Side-chain replacements in a nanobody against a bacterial antitoxin domain

The target was an antitoxin Xre/MbcA/ParS-like toxin-binding domain-containing protein from Comamonadaceae, possibly a single domain of it. The site combined hydrophobic and polar helical surfaces with the N-terminal segment and a short loop.

Target sequence: MRMTSNQVLTHSALRAGALLGLSHAALAQALGLDQSTASAMEHGLAELQGDTPSGQLALTLIKIYQSLTANVGGDEQACKQWVCSHNTGLVGTPALLMQSEGGLNAVLAYLQSMDAPQGR

Starting nanobody, 120 residues: QVQLVESGGGLVQAGGSLRLSCAASGSGLSIIGMGWYRQAPGKQRELVAAIDSVGDTEYGDFVKGRFTISRGNAKNTVYLQMNSLSVEDTAVYYCAALNVLRTGRLERYWGQGTQVTVSS

Predicted structure:
Amino acid sequence: MRMTSNQVLTHSALRAGALLGLSHAALAQALGLDQSTASAMEHGLAELQGDTPSGQLALTLIKIYQSLTANVGGDEQACKQWVCSHNTGLVGTPALLMQSEGGLNAVLAYLQSMDAPQGR
Amino acid sequence: QVQLVESGGGLVQAGGSLRLSCAASGSGLSIIGMGWYRQAPGKQRELVAAIDSVGDTEYGDFVKGRFTISRGNAKNTVYLQMNSLSVEDTAVYYCAALNVLRTGRLERYWGQGTQVTVSS
Repeated sequence: MRMTSNQVLTHSALRAGALLGLSHAALAQALGLDQSTASAMEHGLAELQGDTPSGQLALTLIKIYQSLTANVGGDEQACKQWVCSHNTGLVGTPALLMQSEGGLNAVLAYLQSMDAPQGR
Repeated sequence: QVQLVESGGGLVQAGGSLRLSCAASGSGLSIIGMGWYRQAPGKQRELVAAIDSVGDTEYGDFVKGRFTISRGNAKNTVYLQMNSLSVEDTAVYYCAALNVLRTGRLERYWGQGTQVTVSS
């Protein structure tokens, strides 16, 4: 890709958050970033690294986006609506759960339980 | 651990079209970006097209709208549709993928390359 590996990770995470309809504050909370670091990333002044806790959370967020968009056939508005609406299977709103400890993994696991087996 | 299998290269007359494909395989794949680079004899390898895990694309300046990168229905598969080919497009085309290792490190992998030759 045209960017460094860390730049690709960072860009993909920011875009995944936007495509899911997360506010900047919600994204920062989901990734375990303080406000100053999140702002620096948005302005191209800082990067995520895949071997850090925030980098791992970013990878999980990207996987959530990929799984959700596959489940709704690429419908961006359906993705955003799903994220902001109460989900009985998760017993909560995915956007709020993503901001809680372990919440990104829980949301990803739920989405993967609905996926058809891939490459069995 | 990551294997990239390219296909679709060959001989084509100027003005013609080719479609390249690339599939990544291996255990534990976590691909966050894929793309195509090319290298003509005596020249540096240059970006042709890239697509990340959220669907954002980038193209080399020389593409000028003639090529389109897309994701396949199968995971970890990309295509490059190449239209309006000219002699200057003659090169070896390499698939590249950005994979996340279990350690969290990001590593770039290359395919073996496929020759594209455009005759006048």

Numbering runs sequentially along each chain and follows no antibody scheme. All structures and outcomes were computed, and nothing was measured.

In the starting model, the binder's CDR1 and CDR3 lay against target S5, V8, L9 and L59, while CDR2 reached target R2, H11, R15, A16 and Y65. Each variant was compared with the parent sequence, meaning the best design up to that point.

R108Q replaced a CDR3 arginine that grazed target M3 and S5. The variant was inferior by the score. It could not be placed reliably on the target, and such light contacts did not explain the loss.

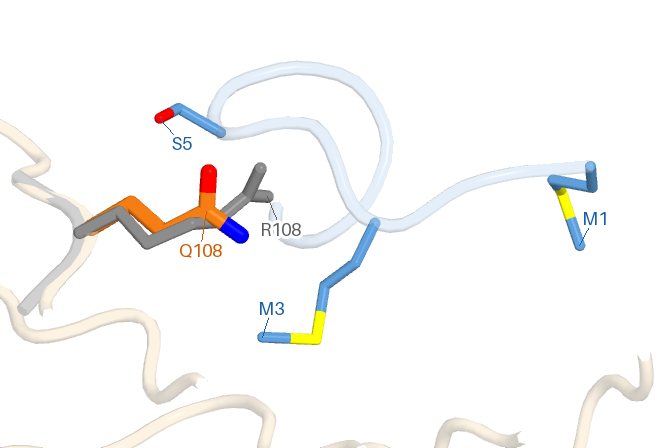
R108Q is shown with target M1, M3 and S5, with the old side chain gray, the new one orange and target residues blue, as in all close-ups. Here and below, any dashes link polar atoms that lie close in one sampled model; some don't hold up in repeat predictions, and the text doesn't count them.

G35Q added a side chain at a CDR1 glycine with no stable target contact. The predicted effect was negative, and the binding mode became uncertain. Glutamine may have crowded neighboring binder residues.

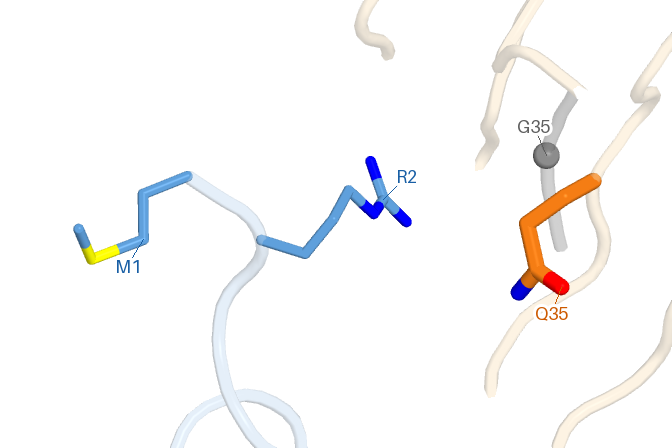
G35Q is shown with target M1 and R2.

In CDR2, E58F replaced a glutamate that formed a salt bridge with target R2. This variant was inferior by the score and gave no dependable complex. The likely cost was the charge pair, which phenylalanine cannot supply.

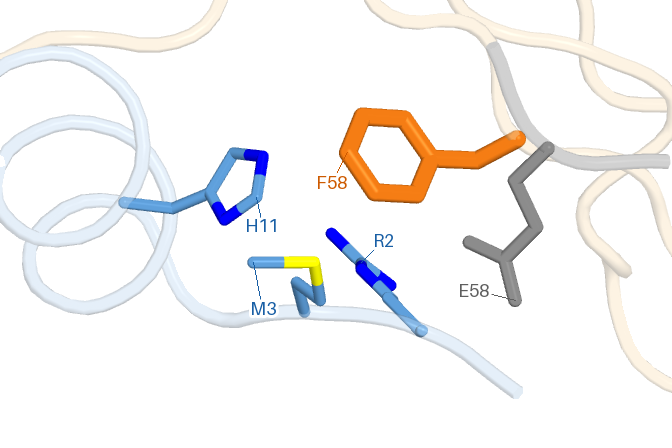
E58F is shown with target R2, M3 and H11.

S53V changed a CDR2 serine lying loosely against target S12, I62, Y65 and Q66. The predicted effect was positive, and the variant became the parent sequence. Valine packed against target I62 and Q66, while binder V54 gained contact with target L19 and binder D61 formed a salt bridge with target R2. A small hydrophobic side chain probably filled this space better than serine.

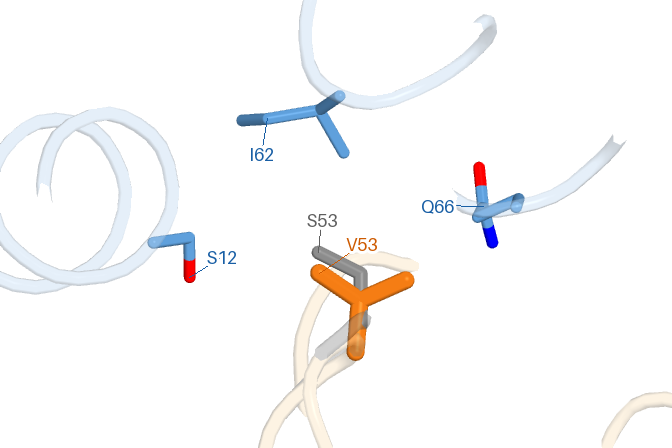
S53V is shown with target S12, I62 and Q66.

D52N removed the charge from a CDR2 aspartate that brushed target H11 and S12. The variant was far inferior by the score, with no reliable placement. Because asparagine is nearly the same size, charge or hydrogen bonding may have mattered, perhaps in shaping the loop.

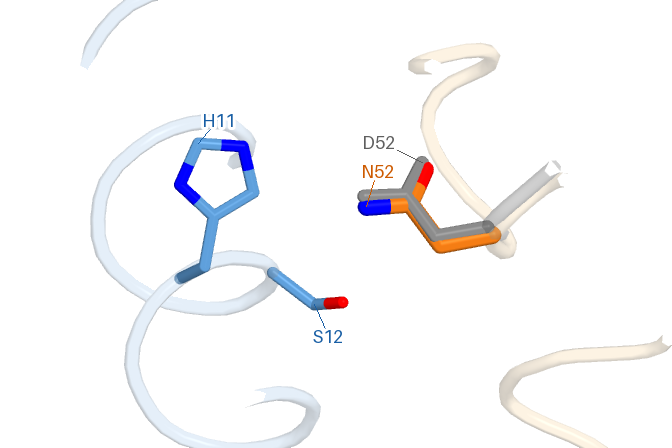
D52N is shown with target H11 and S12.

A50V+R108F changed a CDR2 alanine without a lasting target contact and the CDR3 arginine, which in this parent hydrogen-bonded to the backbone of target M3. The predicted effect was strongly negative, and no convincing complex emerged. Phenylalanine cannot donate that bond and valine may have crowded its neighbors, but their contributions could not be separated.

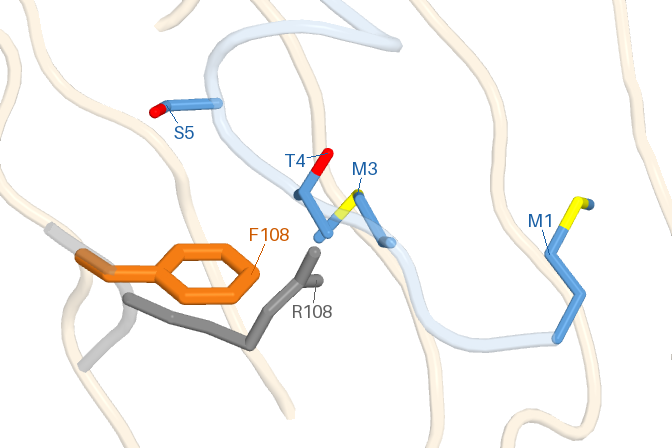
R108F is shown with target M1, M3, T4 and S5.

T103N exchanged a CDR3 threonine in faint contact with target D51 and Q56. The predicted effect was neutral, so the parent sequence was kept. Asparagine skimmed the same residues and target G50, while binder Y37 lost its packing against target M1. One small polar residue apparently served about as well as another.

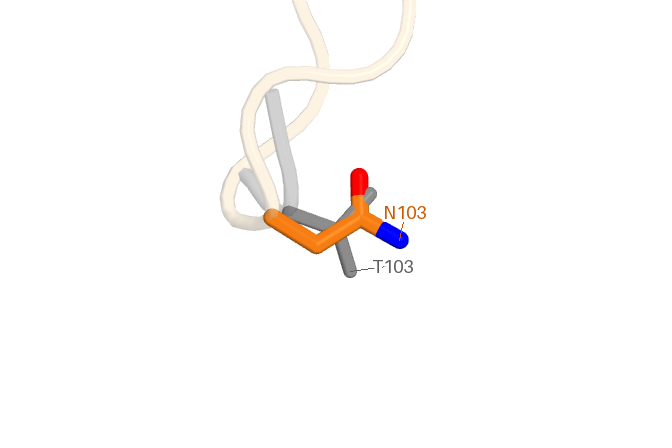
T103N is shown with no target residue near enough to draw.

I32L altered a CDR1 isoleucine that rested on target V8 and L9. The variant was far superior by the score and became the parent sequence, carrying S53V+I32L. Leucine kept target L9 and traded V8 for L59 and I62. These isomers differ in where they branch, and branching farther from the backbone probably let leucine fit between the hydrophobic faces of two helices.

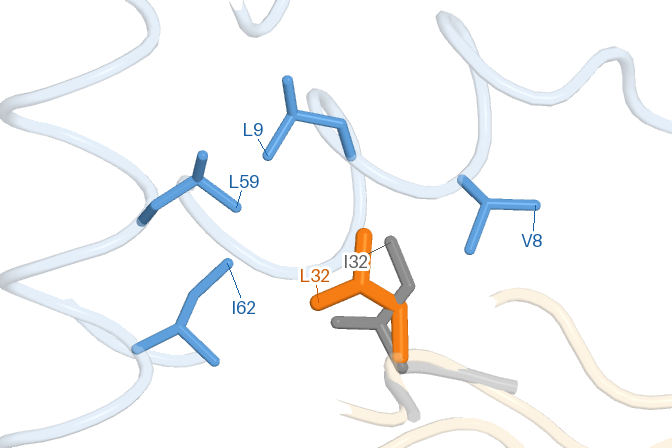
I32L is shown with target V8, L9, L59 and I62.

L32T+D52A replaced that leucine, seated against target L9, L59 and I62, and the aspartate beside target H11 and S12. The predicted effect was strongly negative. The binder moved to a different surface, where T32 only grazed target L97, G102 and A106, and A52 grazed target L97. Either replacement could have undermined the original arrangement.

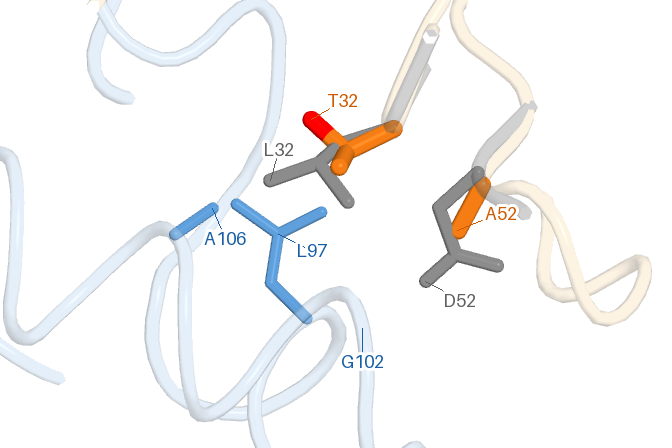
L32T+D52A is shown with target L97, G102 and A106, with the parent binder laid onto the variant's pose.

D52N was then made in the leucine-bearing parent, where the aspartate still lightly touched target H11 and S12. It was inferior by the score. Asparagine retained those contacts, but binder L32 lost target I62 and binder V54 lost target L19. This suggested that the aspartate helped position other interface residues.

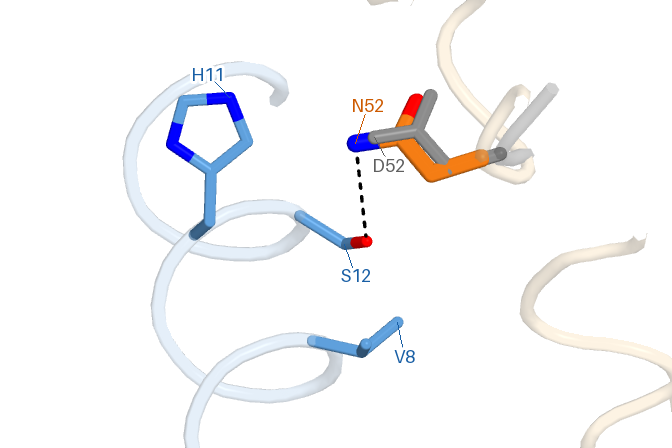
D52N is shown with target V8, H11 and S12.

L32V+G104D shortened the side chain contacting target L9, L59 and I62 and put an acid at a CDR3 glycine that skirted target G50, D51, Q56 and L59. The variant was far inferior by the score, and its orientation was unresolved. Reduced hydrophobic reach, crowding by aspartate, or both could have been responsible.

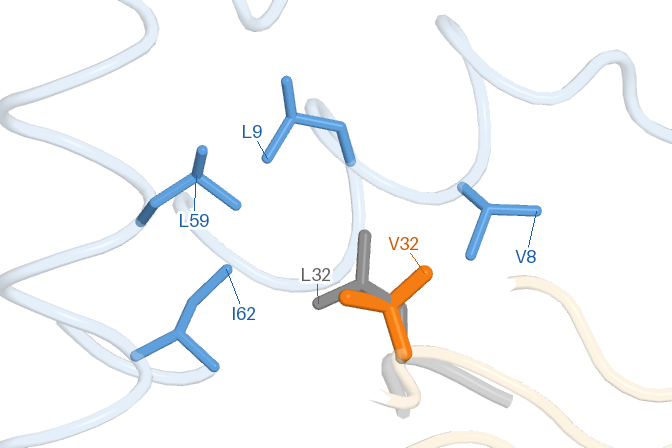
L32V is shown with target V8, L9, L59 and I62, with the variant laid onto the parent's pose.

L32M+V100W changed the same leucine and a CDR3 valine, both of which leaned on target L59. The predicted effect was strongly negative. The binder shifted, with methionine against target V8 and I62 and tryptophan against target S5, L9, G50 and L59. Binder L98 lost target S5 and V8, while binder L106 traded target L9 for V8 and gained a backbone hydrogen bond to target S5. The new contacts seemed to come at the expense of a better overall fit.

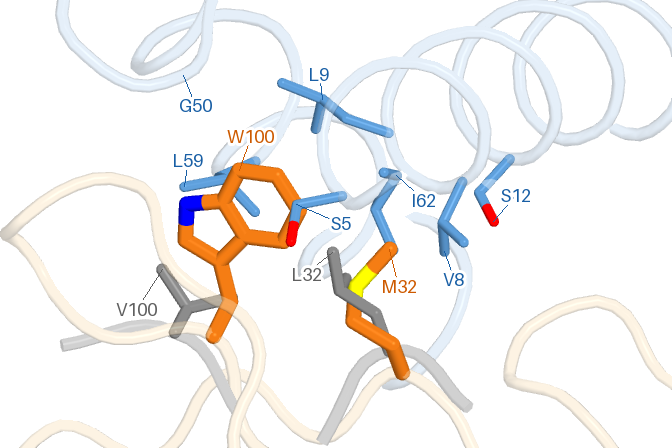
L32M+V100W is shown with target S5, V8, L9, S12, G50, L59 and I62.

L32G removed the side chain that met target L9, L59 and I62. By the score, the variant was far inferior. No trustworthy complex was predicted, probably because glycine left the hydrophobic patch uncovered and loosened CDR1.

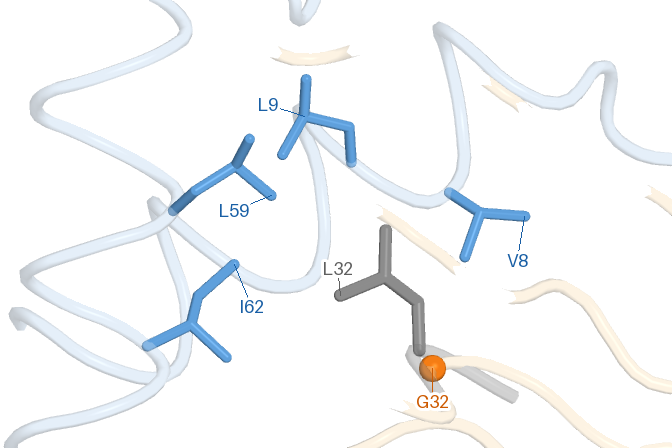
L32G is shown on the parent's pose with target V8, L9, L59 and I62.

G33N+V54I changed a CDR1 glycine lacking a steady partner and a CDR2 valine packed against target R15, A16, L19 and Y65. The predicted effect was positive, and both replacements entered the parent sequence. N33 met target V8, I54 covered target S12, R15, A16 and Y65, and binder R105 gained packing against target D51, although binder L32 and V53 both lost target I62. The added bulk may have filled gaps, but neither replacement could be credited alone.

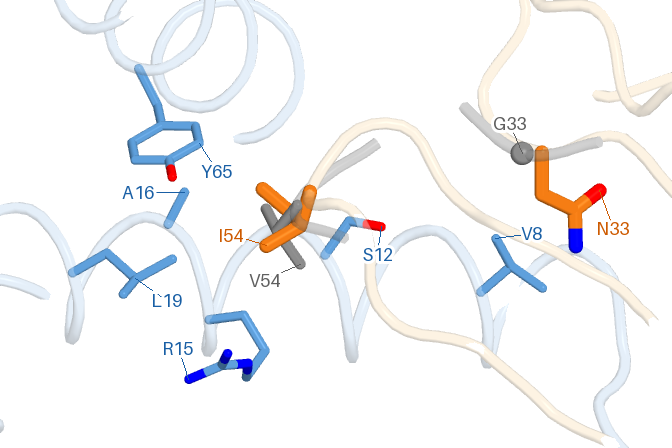
G33N+V54I is shown with target V8, S12, R15, A16, L19 and Y65.

D56Y+L98R replaced a CDR2 aspartate, which hydrogen-bonded to target H11 and formed a salt bridge with target R15, and a CDR3 leucine lying on target S5 and V8. The variant was far inferior by the score and had no well-defined placement. Losing a charge pair and putting a charge against a hydrophobic surface were both plausible causes.

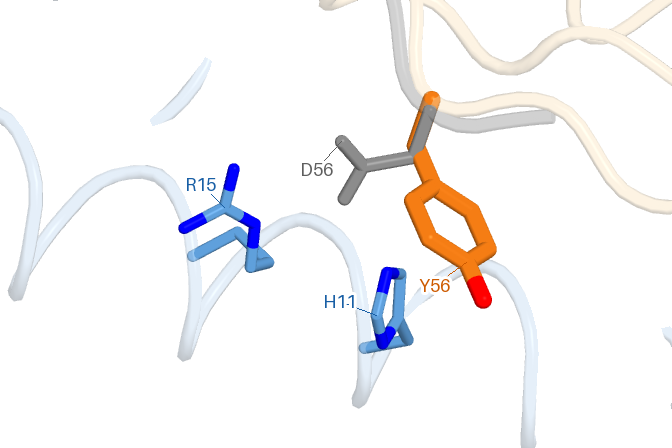
D56Y is shown on the parent's pose with target H11 and R15.

G104D, now by itself, changed the glycine that passed close to target G50, D51, Q56 and L59. The predicted effect was strongly negative, leaving the binding mode uncertain. The loop may have had no room for a side chain, and repulsion from target D51 could have added to the cost.

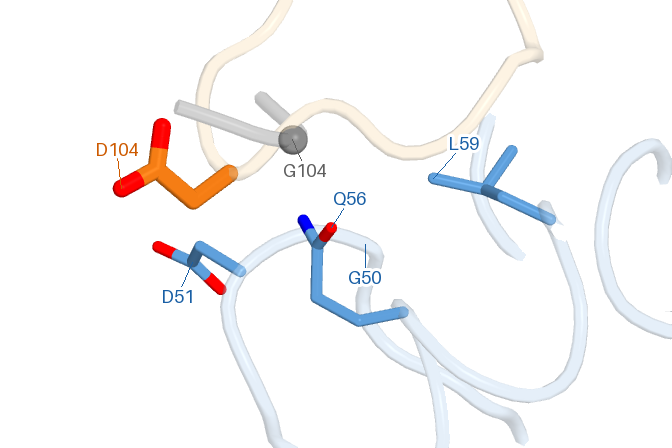
G104D is shown on the parent's pose with target G50, D51, Q56 and L59.

S30K+T103N changed a CDR1 serine that brushed target K63 and the CDR3 threonine, which now made a backbone hydrogen bond to target Q56. The variant was inferior by the score. K30 pressed against target K63, bringing two positive charges together, and N103 only grazed target G50, D51 and Q56. Repulsion was a likely cause, but T103N, though neutral earlier, now had a hydrogen bond to lose.

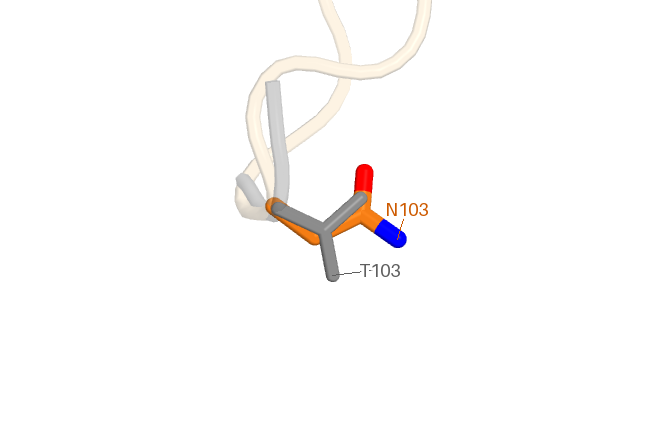
T103N is shown without target residues, none being close enough to draw.

G104T put an uncharged, branched side chain on the glycine beside target G50, D51, Q56 and L59. The predicted effect was strongly negative. The binder shifted, leaving T104 in slight contact with target N105, while binder T103 lost its bond to target Q56 and binder R105 left target D51. Since both aspartate and threonine fared poorly, glycine's small size or backbone freedom was probably what mattered.

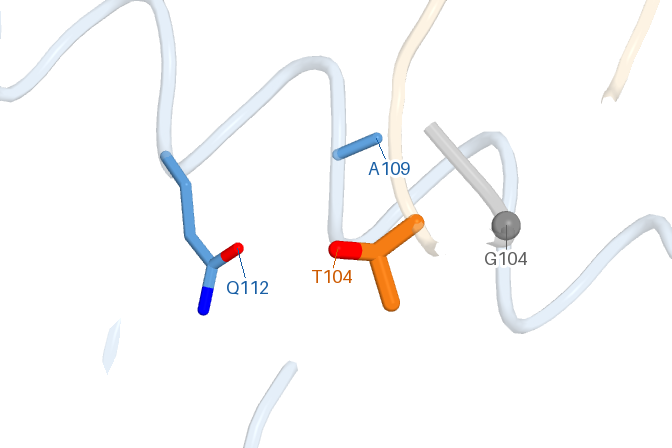
G104T is shown with target A109 and Q112, with the parent binder laid onto the variant's pose.

L32M alone replaced the leucine, which in this parent packed against target L9. The variant was far inferior by the score and could not be positioned with confidence. Methionine is also hydrophobic, so the preference likely reflected leucine's branched, less flexible shape.

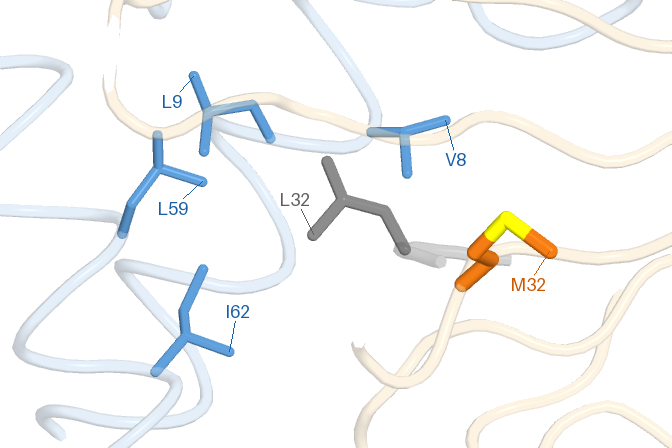
L32M is shown on the parent's pose with target V8, L9, L59 and I62.

The best design overall carried I32L+G33N+S53V+V54I. It was far superior to the start by the score, and its interface was predicted with confidence.

Final sequence: QVQLVESGGGLVQAGGSLRLSCAASGSGLSILNMGWYRQAPGKQRELVAAIDVIGDTEYGDFVKGRFTISRGNAKNTVYLQMNSLSVEDTAVYYCAALNVLRTGRLERYWGQGTQVTVSS

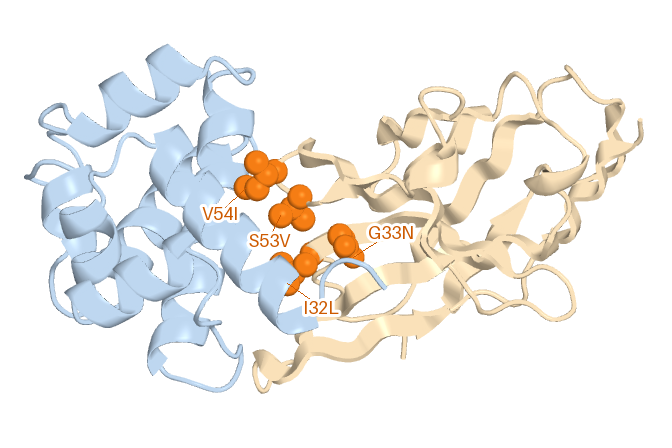
The final complex is shown with the target pale blue, the binder pale orange and the side chains that differ from the start as orange spheres.

For this target, the predictions favored a closely fitted hydrophobic center. Binder position 32 did best with leucine against target L9, and position 53 with valine against target Q66. Asparagine at 33 and isoleucine at 54 were favored as a pair, covering target V8, S12, R15, A16 and Y65. Binder L98, V100 and L106 supplied aliphatic packing against target S5, V8, L9 and L59, although none was varied alone.

Around that center, the predictions favored acids facing the target's arginines, with binder D56 at target R15 and binder E58 and D61 at target R2. Of these, only E58 was tested singly. They also favored keeping binder G35, D52, G104 and R108 despite their sparse contacts. The changes to avoid were a smaller or more flexible residue at binder position 32, side chains at 35 or 104, and removal of the acids at 52 or 58. With less certainty, because they came in paired replacements, the predictions also disfavored lysine at 30, valine at 50, tyrosine at 56, arginine at 98 and tryptophan at 100.